Mutating a nanobody against a DUF1844 protein

The target is a DUF1844 domain-containing protein from Alphaproteobacteria, and the sequence used here may be a single domain of it.

Target sequence: MSPDSSNEPVDVRLTADEALVLFDLLSRWTEGADVARPTPEMFETSAEPIALVGLLSQLQKQLVAPFERDFAEQVDRARARLMASYGEDFQLGA

Starting nanobody: QVKLEESGGGSVQAGGSLRLSCAASGHTFLNYFMGWFRQVPGKEREGVARIISLSGTTWYADSVRDRFTISQDNAKNTVYLQMNSLKLEDTAIYYCTLGRVSGGSGEEDFAVWGQGTQVTVSS

Backbone model:
Amino acid sequence: MSPDSSNEPVDVRLTADEALVLFDLLSRWTEGADVARPTPEMFETSAEPIALVGLLSQLQKQLVAPFERDFAEQVDRARARLMASYGEDFQLGA
Amino acid sequence: QVKLEESGGGSVQAGGSLRLSCAASGHTFLNYFMGWFRQVPGKEREGVARIISLSGTTWYADSVRDRFTISQDNAKNTVYLQMNSLKLEDTAIYYCTLGRVSGGSGEEDFAVWGQGTQVTVSS
């Protein structure tokens, strides 16, 4: 194998609420034709959505909640807790 | 429009094996659940096995864990259910299903269902 260490994994720690909300967001962007998702112009290159798909794949491997009947309710509660902590009108960049 | 075509059902003696296949046709997206529910007549449908297309992550009902294996061939948009060590209680109609991952995994969360294939296990 090549000695190139640029492919070494990086561990990232998320709270349970962050993981659920990100999982749901990225799942919705990848699941259907009718969902609002970033247009290609919002990315510098396709490398960015490829990285997002990689993150989603890792979340899928670690979370059991998506297999549970009440997953949607768990996501709603996670959203509510995050908004209570940061504000309902929190925005990137603004 | 997504359609599911099941195959591989039939009759087998207890302890035997069967392999179910389910091919999806039409537009499918990168990230979705596929899998099987089963139904004994007069009883509610129960989830059997699921796979998430993107990651290959699997789930099994406790009653089939270690006996059944779900796998996928993404090039053919097909999932397989290998059923080993079959028991009389595995007799049911098996339905291939496809649904959104974001909706959860209850019966009500799967929008696309196959017509069902009979699996009969005899002593």

The site has two sides. One is a helix and the loop after it, from target F23 to V35, including the acidic E31. The other is a helical surface where hydrophobic V53, L56, P66 and F67 flank polar S57, Q60 and K61. Residues are numbered sequentially along each chain, without an antibody scheme. Every structure and binding outcome here is a prediction, and nothing has been measured.

At the start, the binder's CDR1 reaches both sides, CDR2 covers the target from V53 to F67, and CDR3 makes hydrogen bonds at target E31 and F67. Each mutant is made from the best design so far, called the template, and compared with it. All mutations are in the binder.

The first mutant combines F29->Y in CDR1 with R100->Y in CDR3, and the modelled interaction gets much weaker. In the template, F29 lies against target E31, G32 and A33, and R100 also rests on E31. The mutant cannot be placed reliably, so its contacts are unknown. Removing a positive charge beside an acidic patch may hurt, but so may the added hydroxyl at position 29.

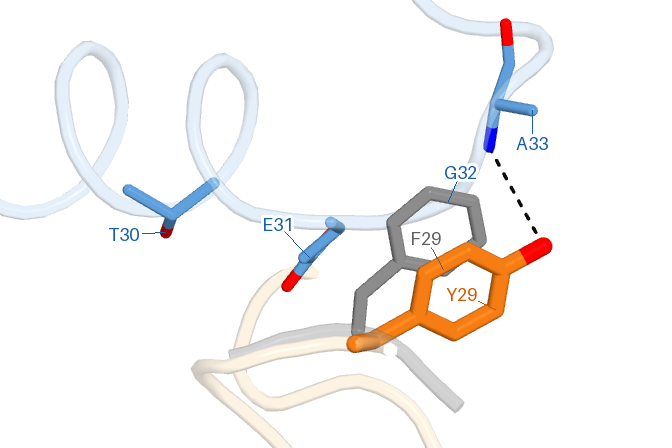
F29->Y beside target T30, E31, G32 and A33, with the old side chain gray, the new one orange and target residues blue. In every panel, a dashed line is a polar contact in that particular model; the text follows the consensus of the predictions, so the two can differ.

L54->S in CDR2 greatly weakens the modelled interaction. The leucine sits against target V53, L56 and Q60, while the serine mutant has no dependable pose. A small polar side chain probably cannot cover this largely hydrophobic patch. The starting design remains the template.

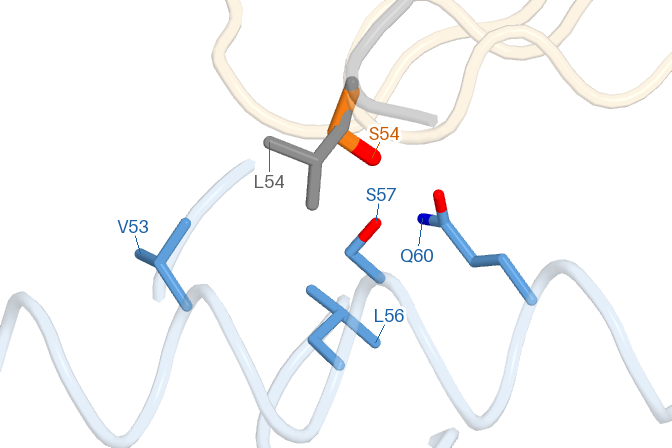
L54->S laid onto the earlier design's pose, near target V53, L56, S57 and Q60.

With I52->L in CDR2 and V101->P in CDR3, the modelled interaction gets stronger. Leucine touches the same target residues as isoleucine, Q60 and F67, with a differently branched side chain. Proline keeps valine's contact with target F23 and rests against E31, although the backbone hydrogen bond to E31 disappears. A better fit at position 52 or a stiffer CDR3 could explain the gain, and the two cannot be separated. Both mutations enter the template.

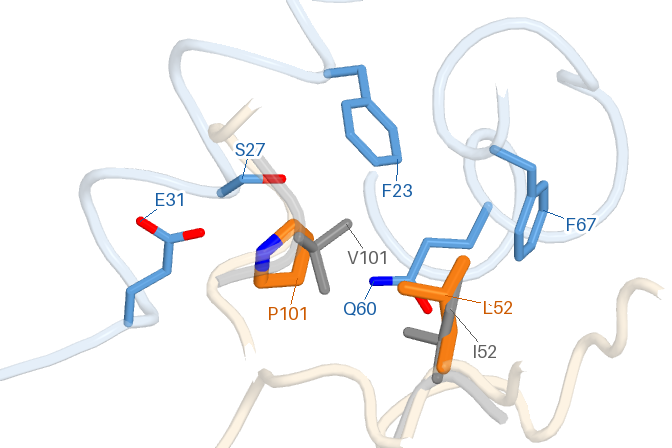
I52->L and V101->P with target F23, S27, E31, Q60 and F67.

R100->P makes the modelled interaction much weaker. Arginine lies against target E31, and with proline there is no trustworthy placement to compare. The loss may reflect the missing charge, or the strain of two consecutive prolines in CDR3.

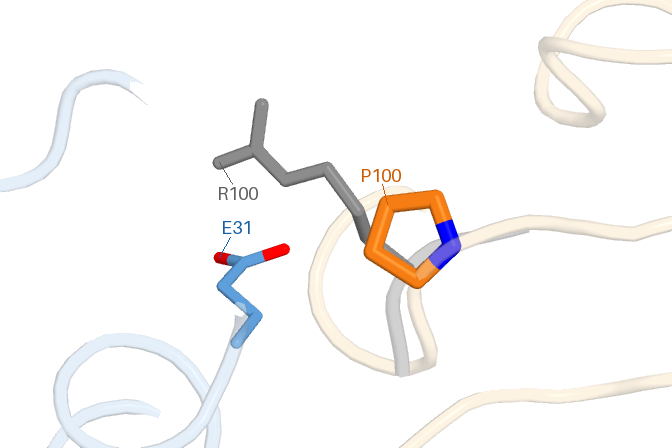
R100->P next to target E31.

After S55->D in CDR2, the modelled interaction is far weaker. Serine nestles among target S57, Q60 and K61, hydrogen bonding to Q60 through both backbone and side chain. The mutant's pose is uncertain. Although aspartate might seem a good partner for the target's lysine, it may be too large or too costly to strip of water here.

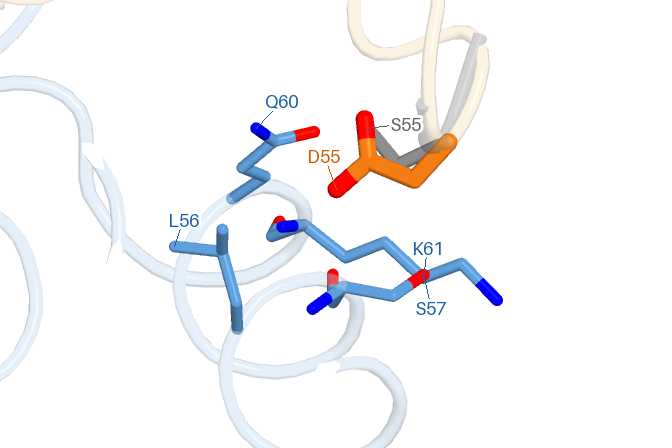
S55->D laid onto the earlier design's pose, among target L56, S57, Q60 and K61.

Pairing L52->W with S55->A also weakens the modelled interaction sharply. Both template residues meet target Q60, and binder L52 reaches target F67 as well. No convincing complex emerges for the mutant. Tryptophan may crowd that space, while alanine lacks serine's hydrogen-bonding hydroxyl, so either could be responsible.

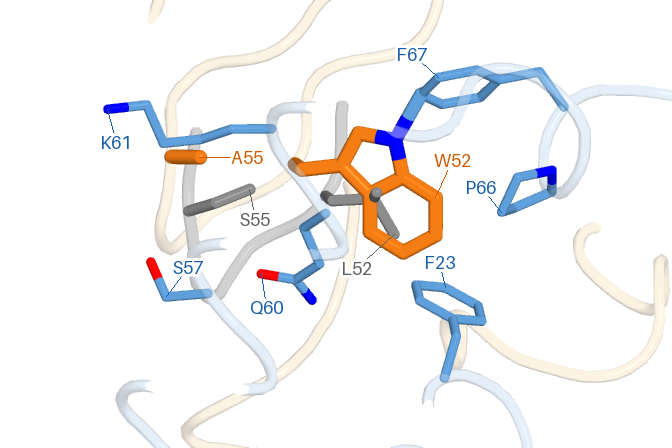
L52->W and S55->A with target F23, S57, Q60, K61, P66 and F67.

F29->Y and L54->S together leave the modelled interaction much weaker. In the template, F29 touches target E31 and G32, and L54 spans target V53, L56, S57 and Q60. The new contacts cannot be read with confidence. The earlier result for serine alone suggests it is enough to explain the loss, leaving the tyrosine's effect unknown.

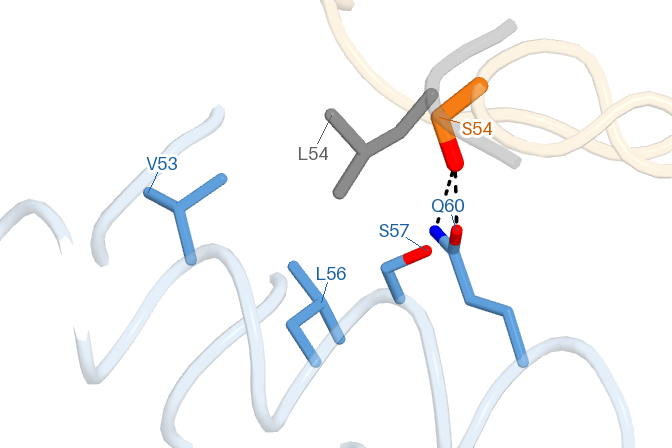
L54->S facing target V53, L56, S57 and Q60.

For R100->H, the modelled interaction gets much weaker. Histidine retains arginine's contact with target E31, adds G32, and hydrogen bonds to the backbone of both. Elsewhere, binder T57 loses its hydrogen bond to the backbone of target Q60. New hydrogen bonds therefore do not guarantee a gain. Histidine is mostly uncharged, so, as with tyrosine and proline, the cost may come from losing a long cation near an acidic surface.

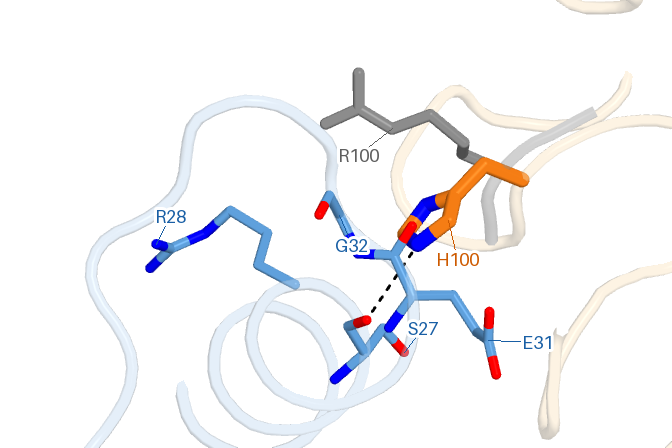
R100->H alongside target S27, R28, E31 and G32.

The CDR2 pair T57->L and W59->L gives a far weaker modelled interaction. Threonine hydrogen bonds to the backbone of target Q60, and both original residues lean on target F67. The mutant finds no well-defined position. Leucine offers neither a hydroxyl nor a broad aromatic face, which suggests that hydrophobicity alone is not enough here.

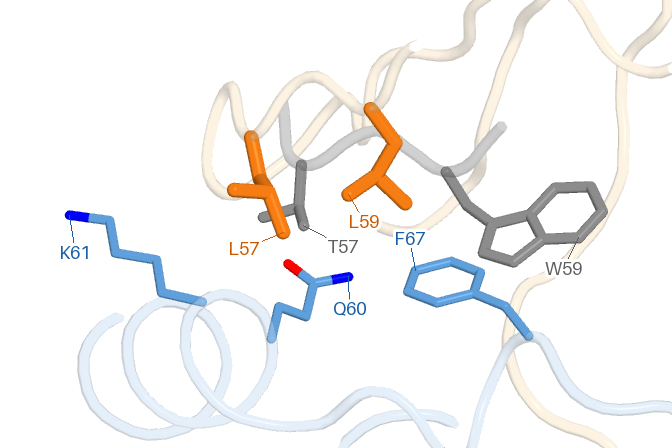
T57->L and W59->L near target Q60, K61 and F67.

When L54->Y is combined with T57->Y, the modelled interaction again weakens greatly. The template's leucine and threonine both adjoin target Q60, with the leucine extending to V53 and L56. Two large rings may not fit along this helix, although the pose is too uncertain to show a clash.

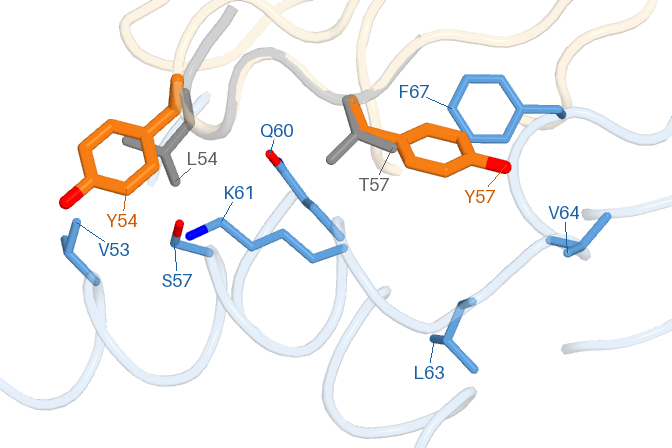
L54->Y and T57->Y laid onto the earlier design's pose, with target residues including V53, Q60, V64 and F67.

G103->R in CDR3 strengthens the modelled interaction. Glycine only grazes target F71, and arginine does no more, so direct contacts do not explain the gain. The added positive charge may suit the generally acidic target, or replacing glycine may steady the loop. R103 is carried into the template.

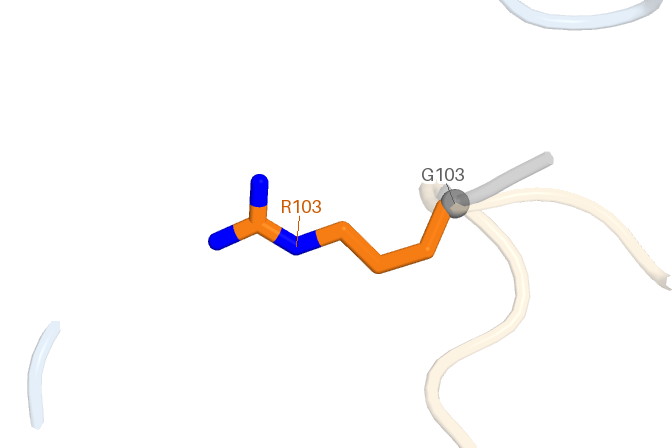
G103->R, with no target residue close enough to be drawn.

T57->A leaves the modelled interaction about the same. Threonine contacts target Q60 and F67 and hydrogen bonds to the Q60 backbone, whereas alanine merely brushes Q60, K61 and F67. Those threonine contacts thus appear dispensable. The earlier losses involving position 57 more likely come from added bulk or from the accompanying mutations. The template keeps T57.

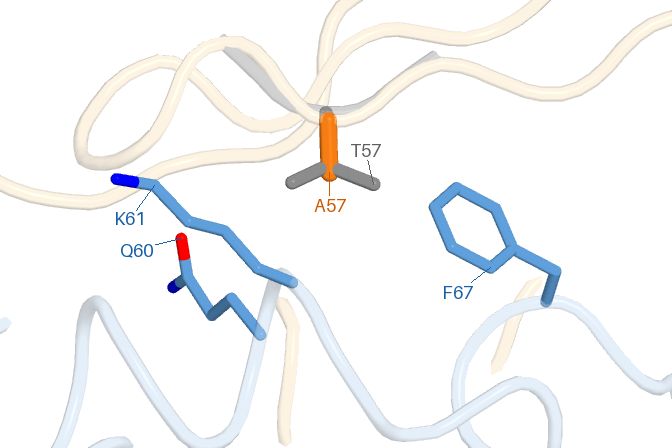
T57->A beside target Q60, K61 and F67.

The modelled interaction becomes much weaker with L52->N in CDR2 and S105->L in CDR3. Binder L52 lies on target Q60 and F67, and S105 hydrogen bonds to the backbone of target P66 and F67. The prediction cannot settle on a pose for the mutant. One mutation puts a polar group at a hydrophobic contact and the other replaces a small hydroxyl-bearing residue with a bulky nonpolar one, so both are plausible causes.

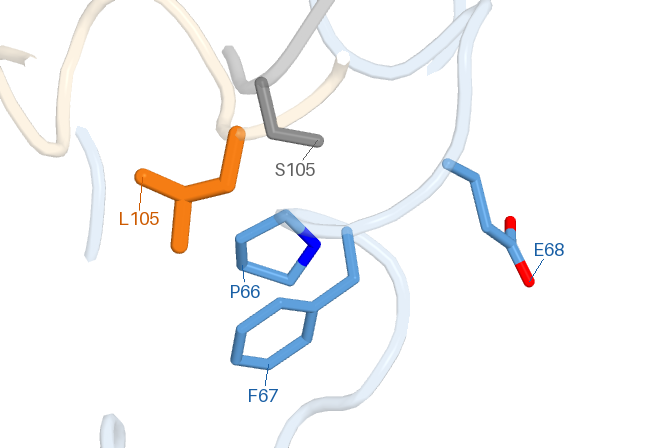
S105->L with target P66, F67 and E68.

L54->F yields a weaker modelled interaction, though the drop is smaller than with serine. Phenylalanine keeps target V53 and L56 and reaches T30, but gives up S57 and Q60. Binder L30 also loses its contact with target V53. Staying hydrophobic seems to preserve part of the fit, while leucine's shape appears to suit the patch better.

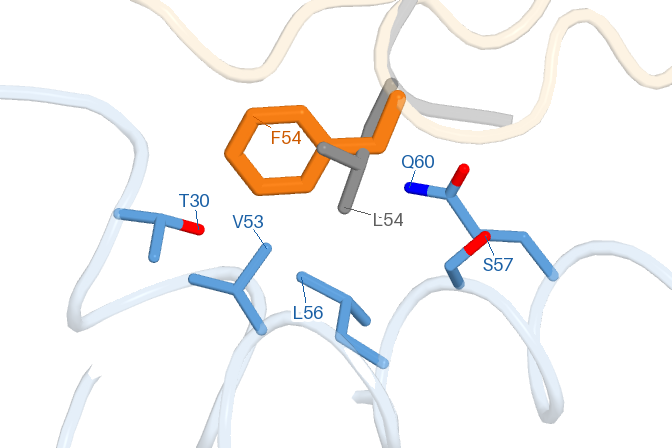
L54->F among target T30, V53, L56, S57 and Q60.

Combining L54->P with S105->G makes the modelled interaction far weaker. Proline only skims target V53, S57 and Q60, where leucine sits closely, and binder T57 no longer rests on Q60. Glycine forms backbone hydrogen bonds with target P66 and E68, in place of serine's bonds to P66 and F67, and binder N31 gains contacts with target S27 and L56. These do not compensate. Lost packing at position 54 would fit the other results there, though glycine may contribute.

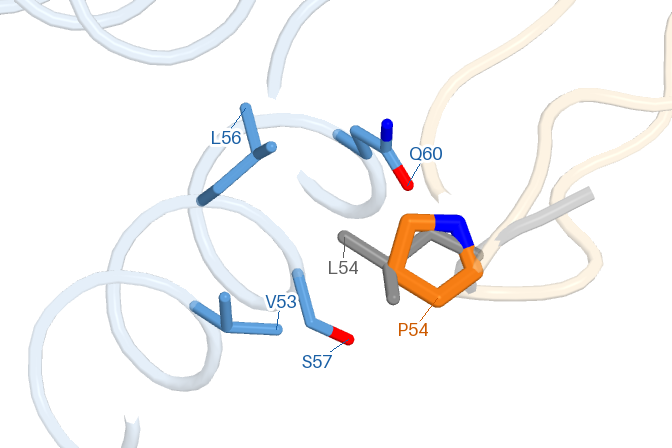
L54->P opposite target V53, L56, S57 and Q60.

With L30->Y in CDR1 and S53->T in CDR2, the modelled interaction grows stronger. Tyrosine keeps leucine's contact with target V53 and extends to target T30, bridging the two sides of the site. Binder Y32 also gains a hydrogen bond to the backbone of target E31. Neither serine nor threonine at binder position 53 touches the target consistently. The tyrosine offers the more visible explanation, but threonine could help by shaping CDR2. Both are kept.

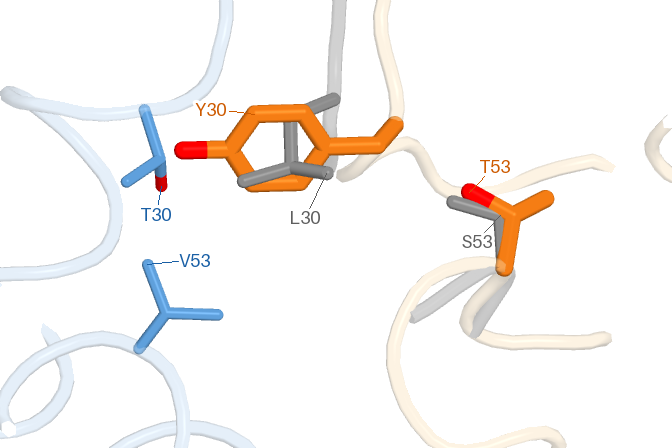
L30->Y and S53->T with target T30 and V53.

The best design carries L30->Y, I52->L, S53->T, V101->P and G103->R. Its modelled interaction is much stronger than that of the starting nanobody, and its interface is predicted with confidence.

Final nanobody: QVKLEESGGGSVQAGGSLRLSCAASGHTFYNYFMGWFRQVPGKEREGVARILTLSGTTWYADSVRDRFTISQDNAKNTVYLQMNSLKLEDTAIYYCTLGRPSRGSGEEDFAVWGQGTQVTVSS

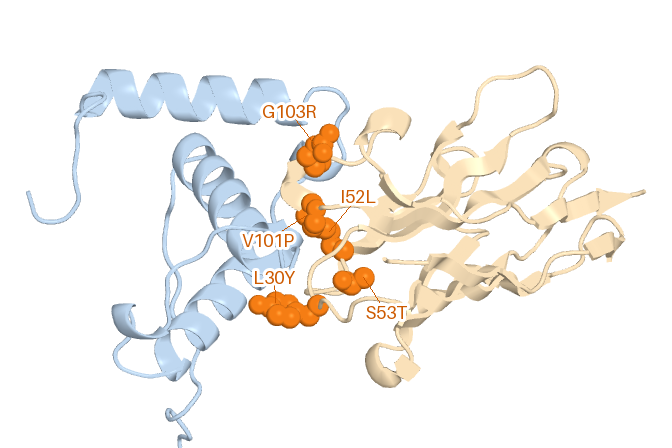
The whole final complex, with the target pale blue, the binder pale orange and side chains that differ from the start as orange spheres.

Against this target, the predictions favor a closely fitted CDR2. That means leucine at binder position 54 over target V53 and L56, a small serine at 55 hydrogen bonding to target Q60, and a medium-sized hydrophobic residue at 52 beside target F67. Binder F33 and W59 add aromatic surfaces around F67, while position 57 tolerates alanine.

On the acidic side, they favor arginine at binder position 100, which in the final model rests on target E31 and forms a salt bridge with target D34. Binder N31 and S102 supply hydrogen bonds there, although neither is tested by mutation. Arginine at 103 helps on its own, whereas L52 with P101, and Y30 with T53, are supported only as pairs.

The predictions disfavor replacing binder L54 with a polar or aromatic residue, putting aspartate at 55, and giving up R100. Mutants with tryptophan or asparagine at 52, proline at 54, bulky residues at 57, or replacements for F29, W59 or S105 also fare poorly, but each of those warnings rests on paired mutations.